Q: How does a nanobody grip a run of β-strands and loops where greasy side chains lie beside charged ones? The target is from DNA polymerase-3 subunit alpha of Arachidicoccus rhizosphaerae.

Target: MTCLGYLVCIKHTATKKDQRRLHFGNFLDPEGAWLDTVHFPDSAANFPFRGRGFYAFTGIVMEDFGVLTVSVTFMEKVGIKTG

Starting nanobody: QVQLVESGGGLVQAGGSLRLSCAASGSIAGMPSLGWYRQAPGKQREVVATSFASGRTKYADSVKGRFTISRDNDKNTVDLQMNNLKPEDTADYYCRARRYPDYRTPEDYWGQGTQVTVSS

Backbone model:
């Protein structure tokens, strides 16, 4: 599953003794629907959040009582230019 | 492991209010999904409210506008404020936490429940 979304909010396990923290993303898709993501440590390290903005991401869809969560396996911020 | 202990249940008259609390043995900040469920005698367990780590909350239609779920990271609790209670809200109320291990498989943790009785 590949999605486009605007990153609204990031949460993480801030005080865990485990150095490899989980990150949770809250995105709005182009139609304004919420998309929730979970980023396991390897994914968060390989595909870091780079602030608010549009991202394209790919992952495995999980469902919890009508709310979908994407376990992200690839992500990039759309339209980033550095130079 | 996460252990969950519910409290705050009891007997209340219709129209009244009650606040349930679920204390977790581990940090709730790492819980992608924390929720309250209920089961009336002879019925299937149903979701009442869920608080997602993203900040989103969802409520069963039957409780929208009357119940509010909230997290308190200082107390390591997830609470359910129940207002304008009705006899049909009578049930055992259960706290449930869902974690995602390193991969994609969810692990669910359940409390033992707290009884709510709403008299007419």
């Amino acid at each position: 599953m590949t999605c486009l979304g605007y990153l609204v909010c990031i949460k993480h396990t801030a005080t865990k003794k485990d150095q490899r923290r989980l990150h949770f993303g809250n995105f709005l898709d182009p139609e304004g629907a919420w998309l929730d993501t979970v980023h396991f440590p390897d994914s968060a390290a390989n595909f870091p959040f780079r602030g608010r903005g549009f991202y394209a991401f790919t992952g495995i869809v999980m469902e919890d009582f009508g709310v979908l969560t994407v376990s992200v396996t690839f992500m990039e911020k759309v339209g980033i230019k550095t130079g | 492991q996460v252990q969950l202990v519910e409290s705050g249940g009891g007997l209340v008259q219709a129209g009244g209010s009650l606040r349930l609390s679920c204390a977790a043995s581990g940090s709730i900040a790492g819980m992608p999904s924390l929720g309250w469920y209920r089961q009336a005698p002879g019925k299937q367990r149903e979701v009442v409210a869920t608080s997602f780590a993203s900040g989103r909350t969802k409520y069963a239609d039957s409780v929208k506008g009357r119940f509010t779920i909230s997290r308190d990271n200082d107390k390591n609790t997830v609470d359910l404020q129940m207002n304008n209670l009705k006899p049909e809200d009578t049930a055992d109320y259960y706290c449930r936490a869902r974690r995602y291990p390193d991969y994609r498989t969810p692990e669910d943790y359940w409390g033992q429940g707290t009884q709510v009785t709403v008299s007419s």

A: It has to cover nonpolar surface while giving nearby charges a partner. All structures and effects here are computed and judged at the interface, not measured. Numbering runs sequentially along each chain, without an antibody scheme.

Q: What comes of the binder mutations S33->T and L34->M in CDR1, with P106->S in CDR3?

A: Predicted binding is reduced. S33 hydrogen-bonds to target D64, while L34 and P106 have no stable contact. The variant cannot be placed reliably, so its contacts are unknown.

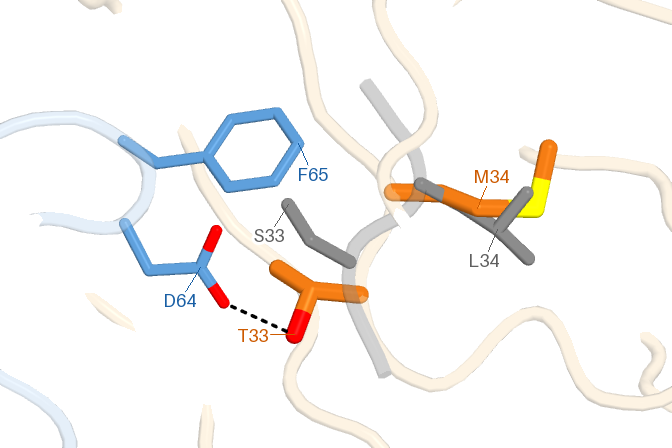
S33->T and L34->M near target D64 and F65, with old side chains gray, new ones orange and target residues blue. The close-ups each come from a single predicted structure, whose polar contacts are dashed; the description keeps to bonds found in a majority of the models.

Q: And S33->T alone?

A: This is expected to reduce affinity too, again with an uncertain pose. Threonine keeps the hydroxyl that could reach target D64, so its extra methyl may fit poorly in these surroundings.

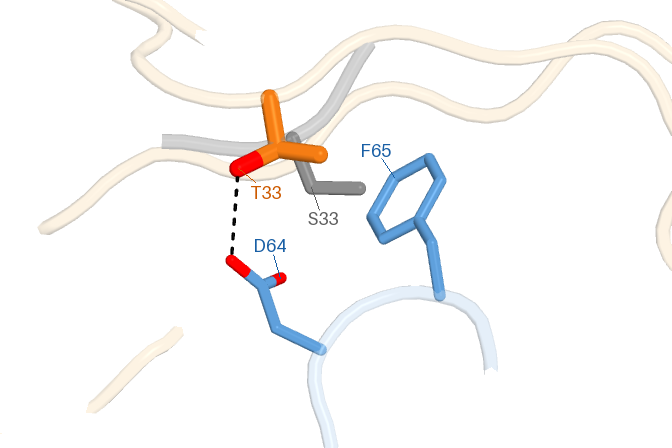
S33->T beside target D64 and F65.

Q: What about S54->T in CDR2?

A: Predicted binding is improved, making this the incumbent, the best design so far. Threonine keeps serine's hydrogen bond to target D36 and also rests against target F24, plausibly through its methyl. Binder A29 gains contact with target T13.

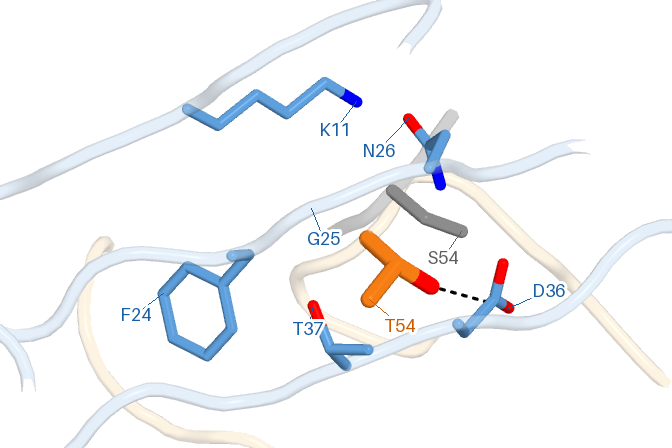
S54->T with target F24, N26 and D36.

Q: G30->M and S33->A, both in CDR1?

A: Predicted binding drops sharply, and no dependable pose emerges. G30 only grazes target T13, L22 and F24. Methionine may crowd that spot, and alanine cannot hydrogen-bond to target D64, but their effects are inseparable.

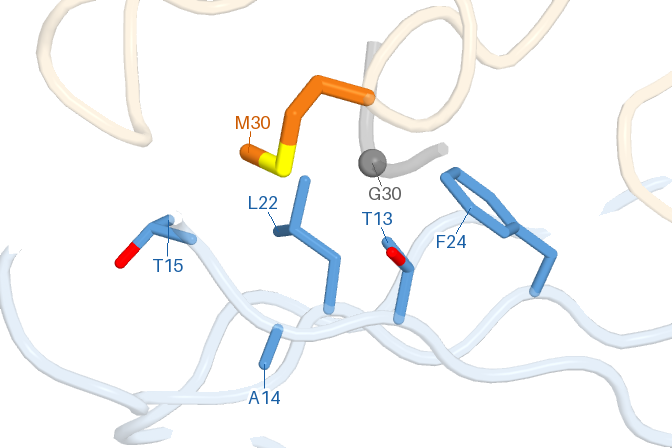
G30->M near target T13, L22 and F24.

Q: Y59->R in CDR2 with Y103->A in CDR3?

A: The pair is expected to reduce affinity. Either residue at 59 merely brushes target F65. A103 still touches target F40 but loses tyrosine's backbone hydrogen bond to target S71, a possible cause.

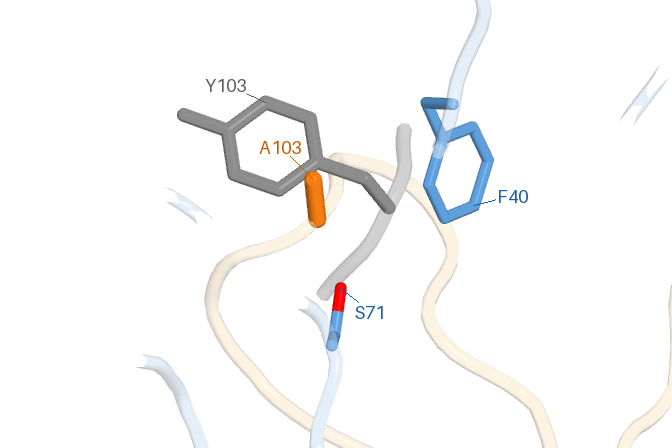
Y103->A beside target F40 and S71.

Q: How do G30->S and S33->F in CDR1 fare with R99->G in CDR3?

A: They are expected to enhance affinity, and all enter the incumbent. F33 lies against target D64 in place of the hydrogen bond, S30 stays peripheral, and neither residue at 99 has a steady contact. The pose moves, bringing binder P32 onto target F24 and V38 and binder T50 onto target F65. That nonpolar contact may help, though no single mutation can be credited.

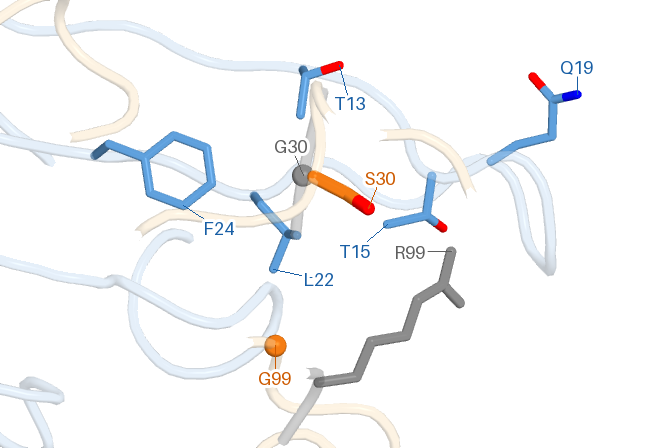
G30->S and R99->G, with target T13, T15, L22 and F24.

Q: R56->N in CDR2?

A: Predicted binding is greatly reduced, and the pose becomes unreliable. R56 forms a salt bridge with target D36 and lies along target W34 and V67. Short, neutral asparagine probably replaces neither the charge nor the reach.

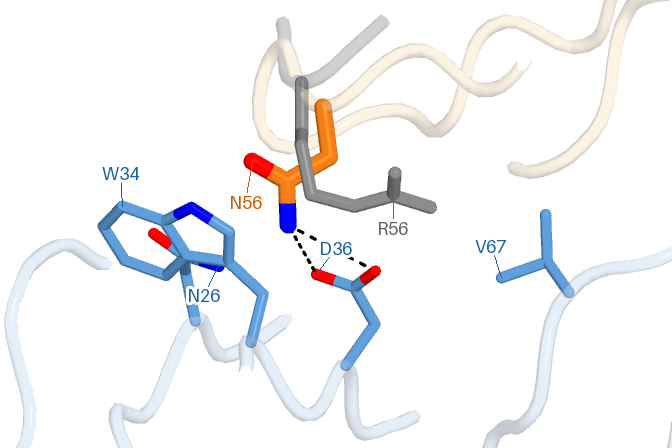
R56->N among target W34, D36 and V67.

Q: Y100->F in CDR3?

A: Predicted binding is reduced. Y100 touches target V38 and F40 and hydrogen-bonds to S71. Phenylalanine loses that bond while adding contact with target I60 and M62, and the shifted pose takes binder P32 off target F24 and V38. The losses apparently outweigh the gains.

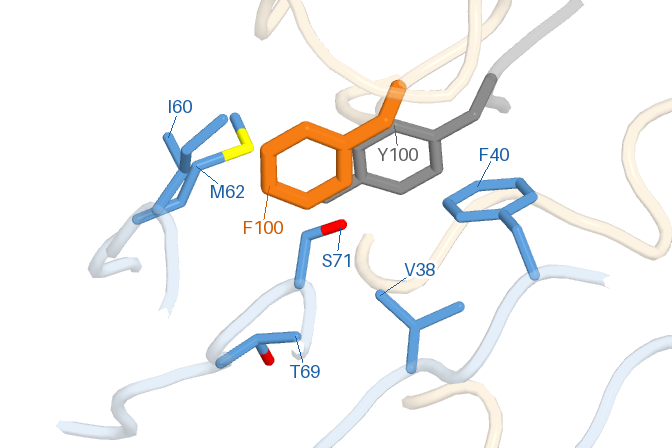
Y100->F with target V38, F40, I60, M62 and S71.

Q: And Y100->F together with P32->A in CDR1 and P101->K in CDR3?

A: This combination improves predicted binding and becomes the incumbent. F100 covers the same nonpolar patch, and A32 meets target T69 instead of F24 and V38. The backbones of F100 and K101 now hydrogen-bond to target R20, as does binder S30. Removing the prolines may let the loops settle differently, since Y100->F alone does not help.

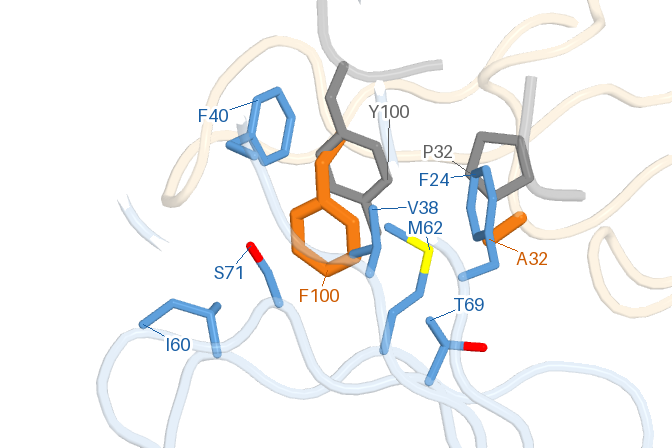
Y100->F and P32->A, with target F24, F40, M62 and T69.

Q: F52->T in CDR2, with F100->L and Y103->V in CDR3?

A: Expected affinity falls. T52 trades target V67 for a hydrogen bond to D36. L100 no longer reaches target V38 or I60, and V103 loses target T73. The smaller side chains probably leave too much surface uncovered.

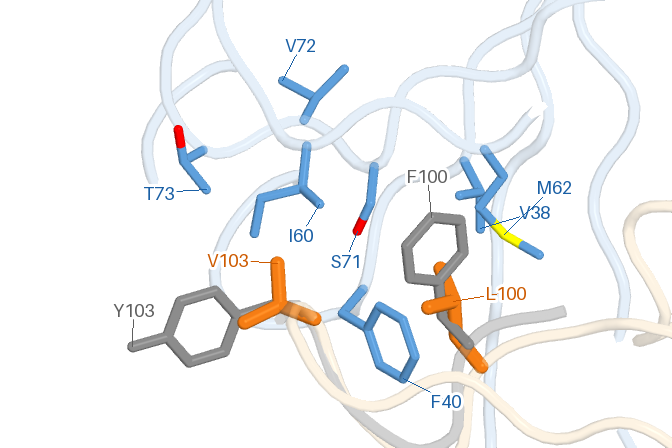
F100->L and Y103->V, with target V38, F40, I60 and T73.

Q: S27->I in CDR1, with G55->A and K58->S in CDR2?

A: Predicted binding is reduced. Isoleucine cannot keep the hydrogen bond from S27 to target D18, and S58 loses lysine's contact with target F65, including a bond to its backbone. Position 55 stops grazing target K11. The pose also shifts, so the cause is unclear.

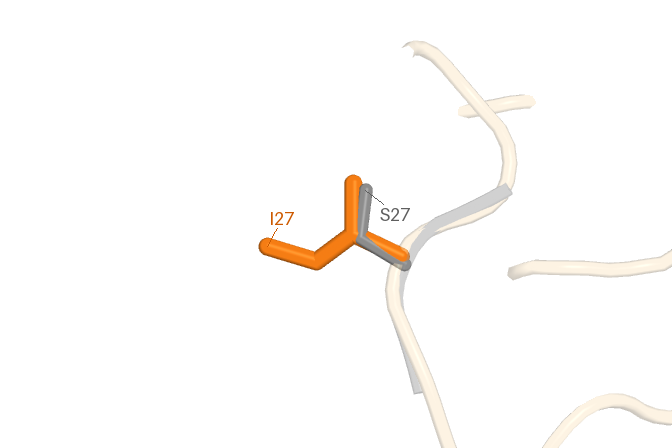
S27->I, with the old binder laid onto the new pose and no target residue close enough to draw.

Q: F33->K in CDR1, with G99->W and R104->I in CDR3?

A: A large reduction in affinity is expected, with no trustworthy pose. F33 spans target M62, E63, D64 and T69, while G99 and R104 lightly touch target M62 and I60, respectively. Lysine might suit the acids, but it removes a broad ring, and tryptophan may not fit where glycine sits.

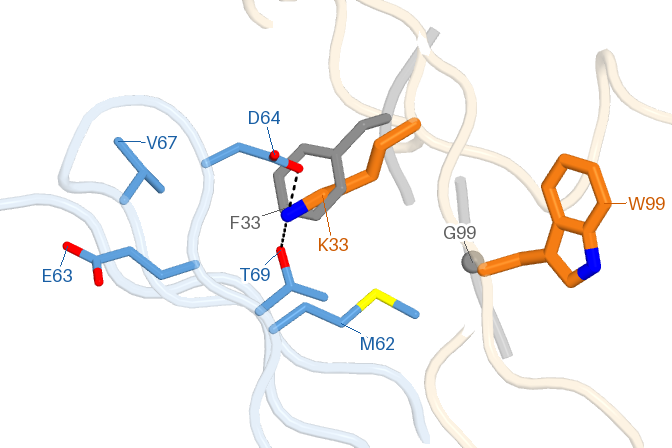
F33->K and G99->W near target M62, E63, D64 and T69.

Q: F52->L in CDR2?

A: Predicted binding is essentially unchanged, so the incumbent stays. Leucine meets target V67 as phenylalanine does, suggesting that a ring is unnecessary. Binder T54 gains a backbone bond to target K11, while binder R96 loses its salt bridge to target D64.

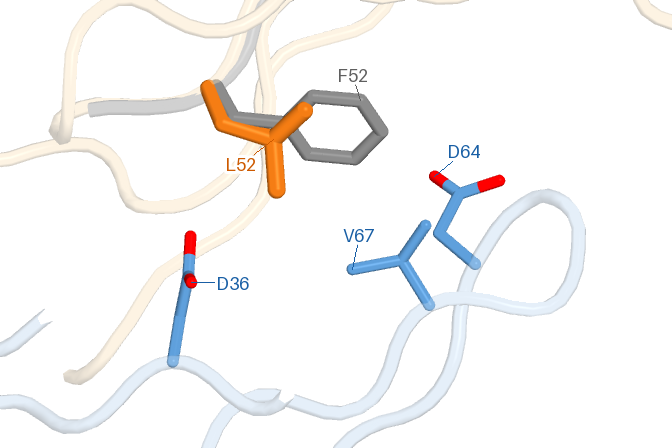
F52->L with target D36, D64 and V67.

Q: K58->Y in CDR2, with K101->W and P106->Y in CDR3?

A: These are expected to reduce affinity. Y58 loses target F65, Y106 presses more closely on target M62, and W101 exchanges target R20 for side-chain contact and backbone bonding with K16 and K17. The pose shifts, and the new contacts evidently fail to compensate.

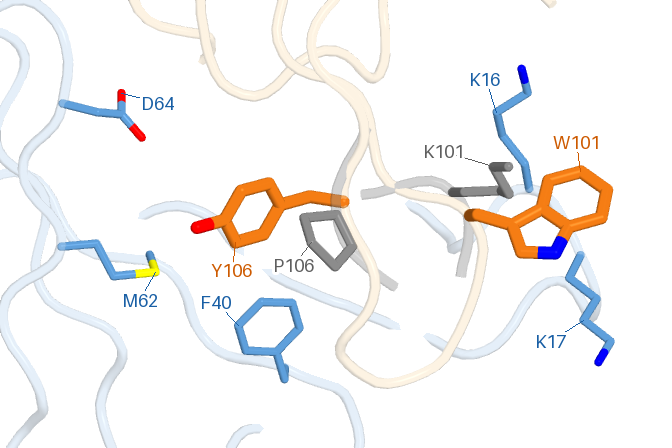
K101->W and P106->Y near target K16, K17 and M62, with the old binder laid onto the new pose.

Q: K58->L by itself?

A: Predicted binding is about the same, and the mutation is not kept. Leucine loses target F65, but the pose shifts and binder Y37 picks that residue up. Losing lysine's contacts therefore seems insufficient to explain the other variants at 58.

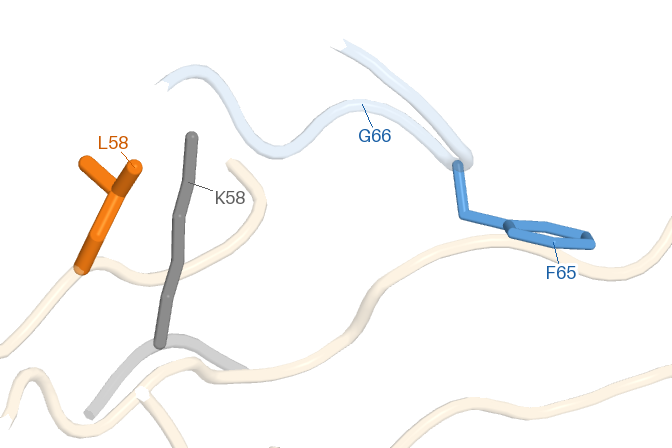
K58->L beside target F65 and G66.

Q: G55->S in CDR2?

A: Expected affinity holds level, leaving the incumbent in place. Serine hydrogen-bonds to target K11, which glycine only skims. An exposed bond may gain little over bonding to water.

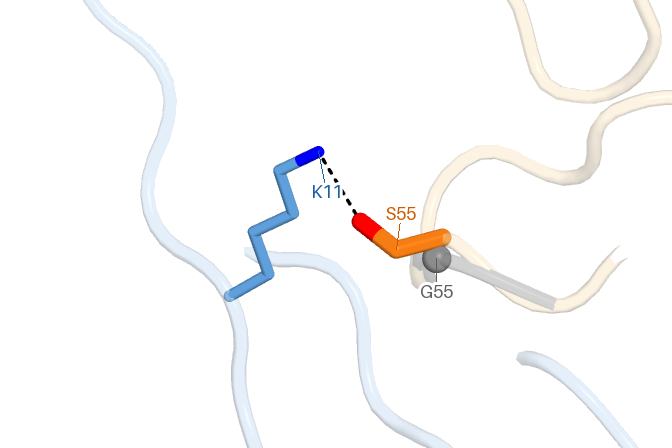
G55->S beside target K11.

Q: F33->T in CDR1 with Y103->P in CDR3?

A: Predicted binding is improved, and both are kept. T33 gives up the ring's wider coverage but hydrogen-bonds to target D64. P103 loses target T73 while retaining F40 and the backbone bond to S71, and may stiffen the loop. Neither is tested alone here. Threonine at 33 reduces predicted binding in the starting design, so its value seems to depend on context.

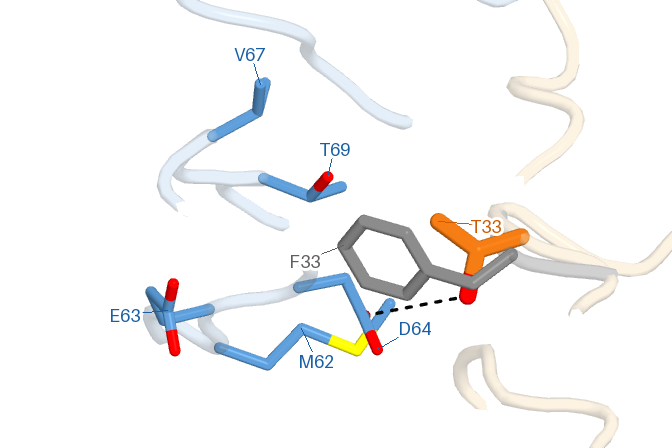
F33->T with target M62, E63, D64 and T69.

Q: Which design is best overall?

A: This latest incumbent, with far better predicted binding than the start and a confidently modelled interface. It carries G30->S, P32->A, S33->T, S54->T, R99->G, Y100->F, P101->K and Y103->P.

Final nanobody: QVQLVESGGGLVQAGGSLRLSCAASGSIASMATLGWYRQAPGKQREVVATSFATGRTKYADSVKGRFTISRDNDKNTVDLQMNNLKPEDTADYYCRARGFKDPRTPEDYWGQGTQVTVSS

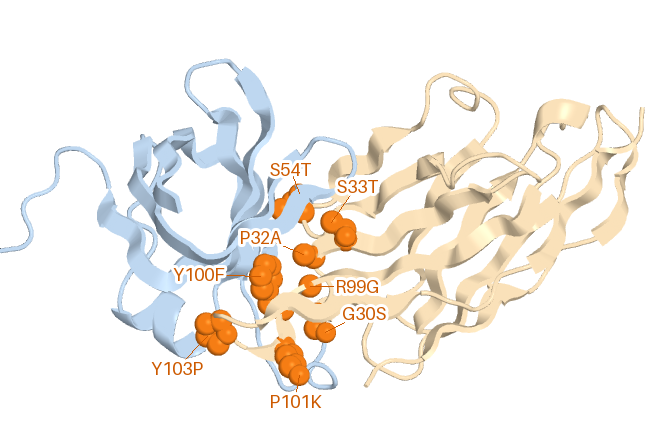
The final complex, with the target pale blue, the binder pale orange and side chains that differ from the start as orange spheres.

Q: What does this target want from a binder?

A: The predictions favor nonpolar cover bordered by paired charges. In CDR3, an aromatic ring at 100 covers target V38, F40, I60 and M62, while 103 touches F40 and bonds to S71 through its backbone. In CDR2, they favor threonine at 54 against target F24 and a hydrophobe at 52 against V67. Binder V47, T50 and K58 meet target F65, though K58 appears replaceable.

Among the charges, arginine at 56, paired with target D36, has the clearest support. In the final model, binder T33 and R98 engage target D64, and binder E107 pairs with target R20.

The predictions discourage shortening R56 to a neutral residue and, less certainly, putting bulk at 30 or 99 or shrinking the ring at 100. An added hydrogen bond need not help, and choices at 33 and 100 are best judged together with the surrounding loops.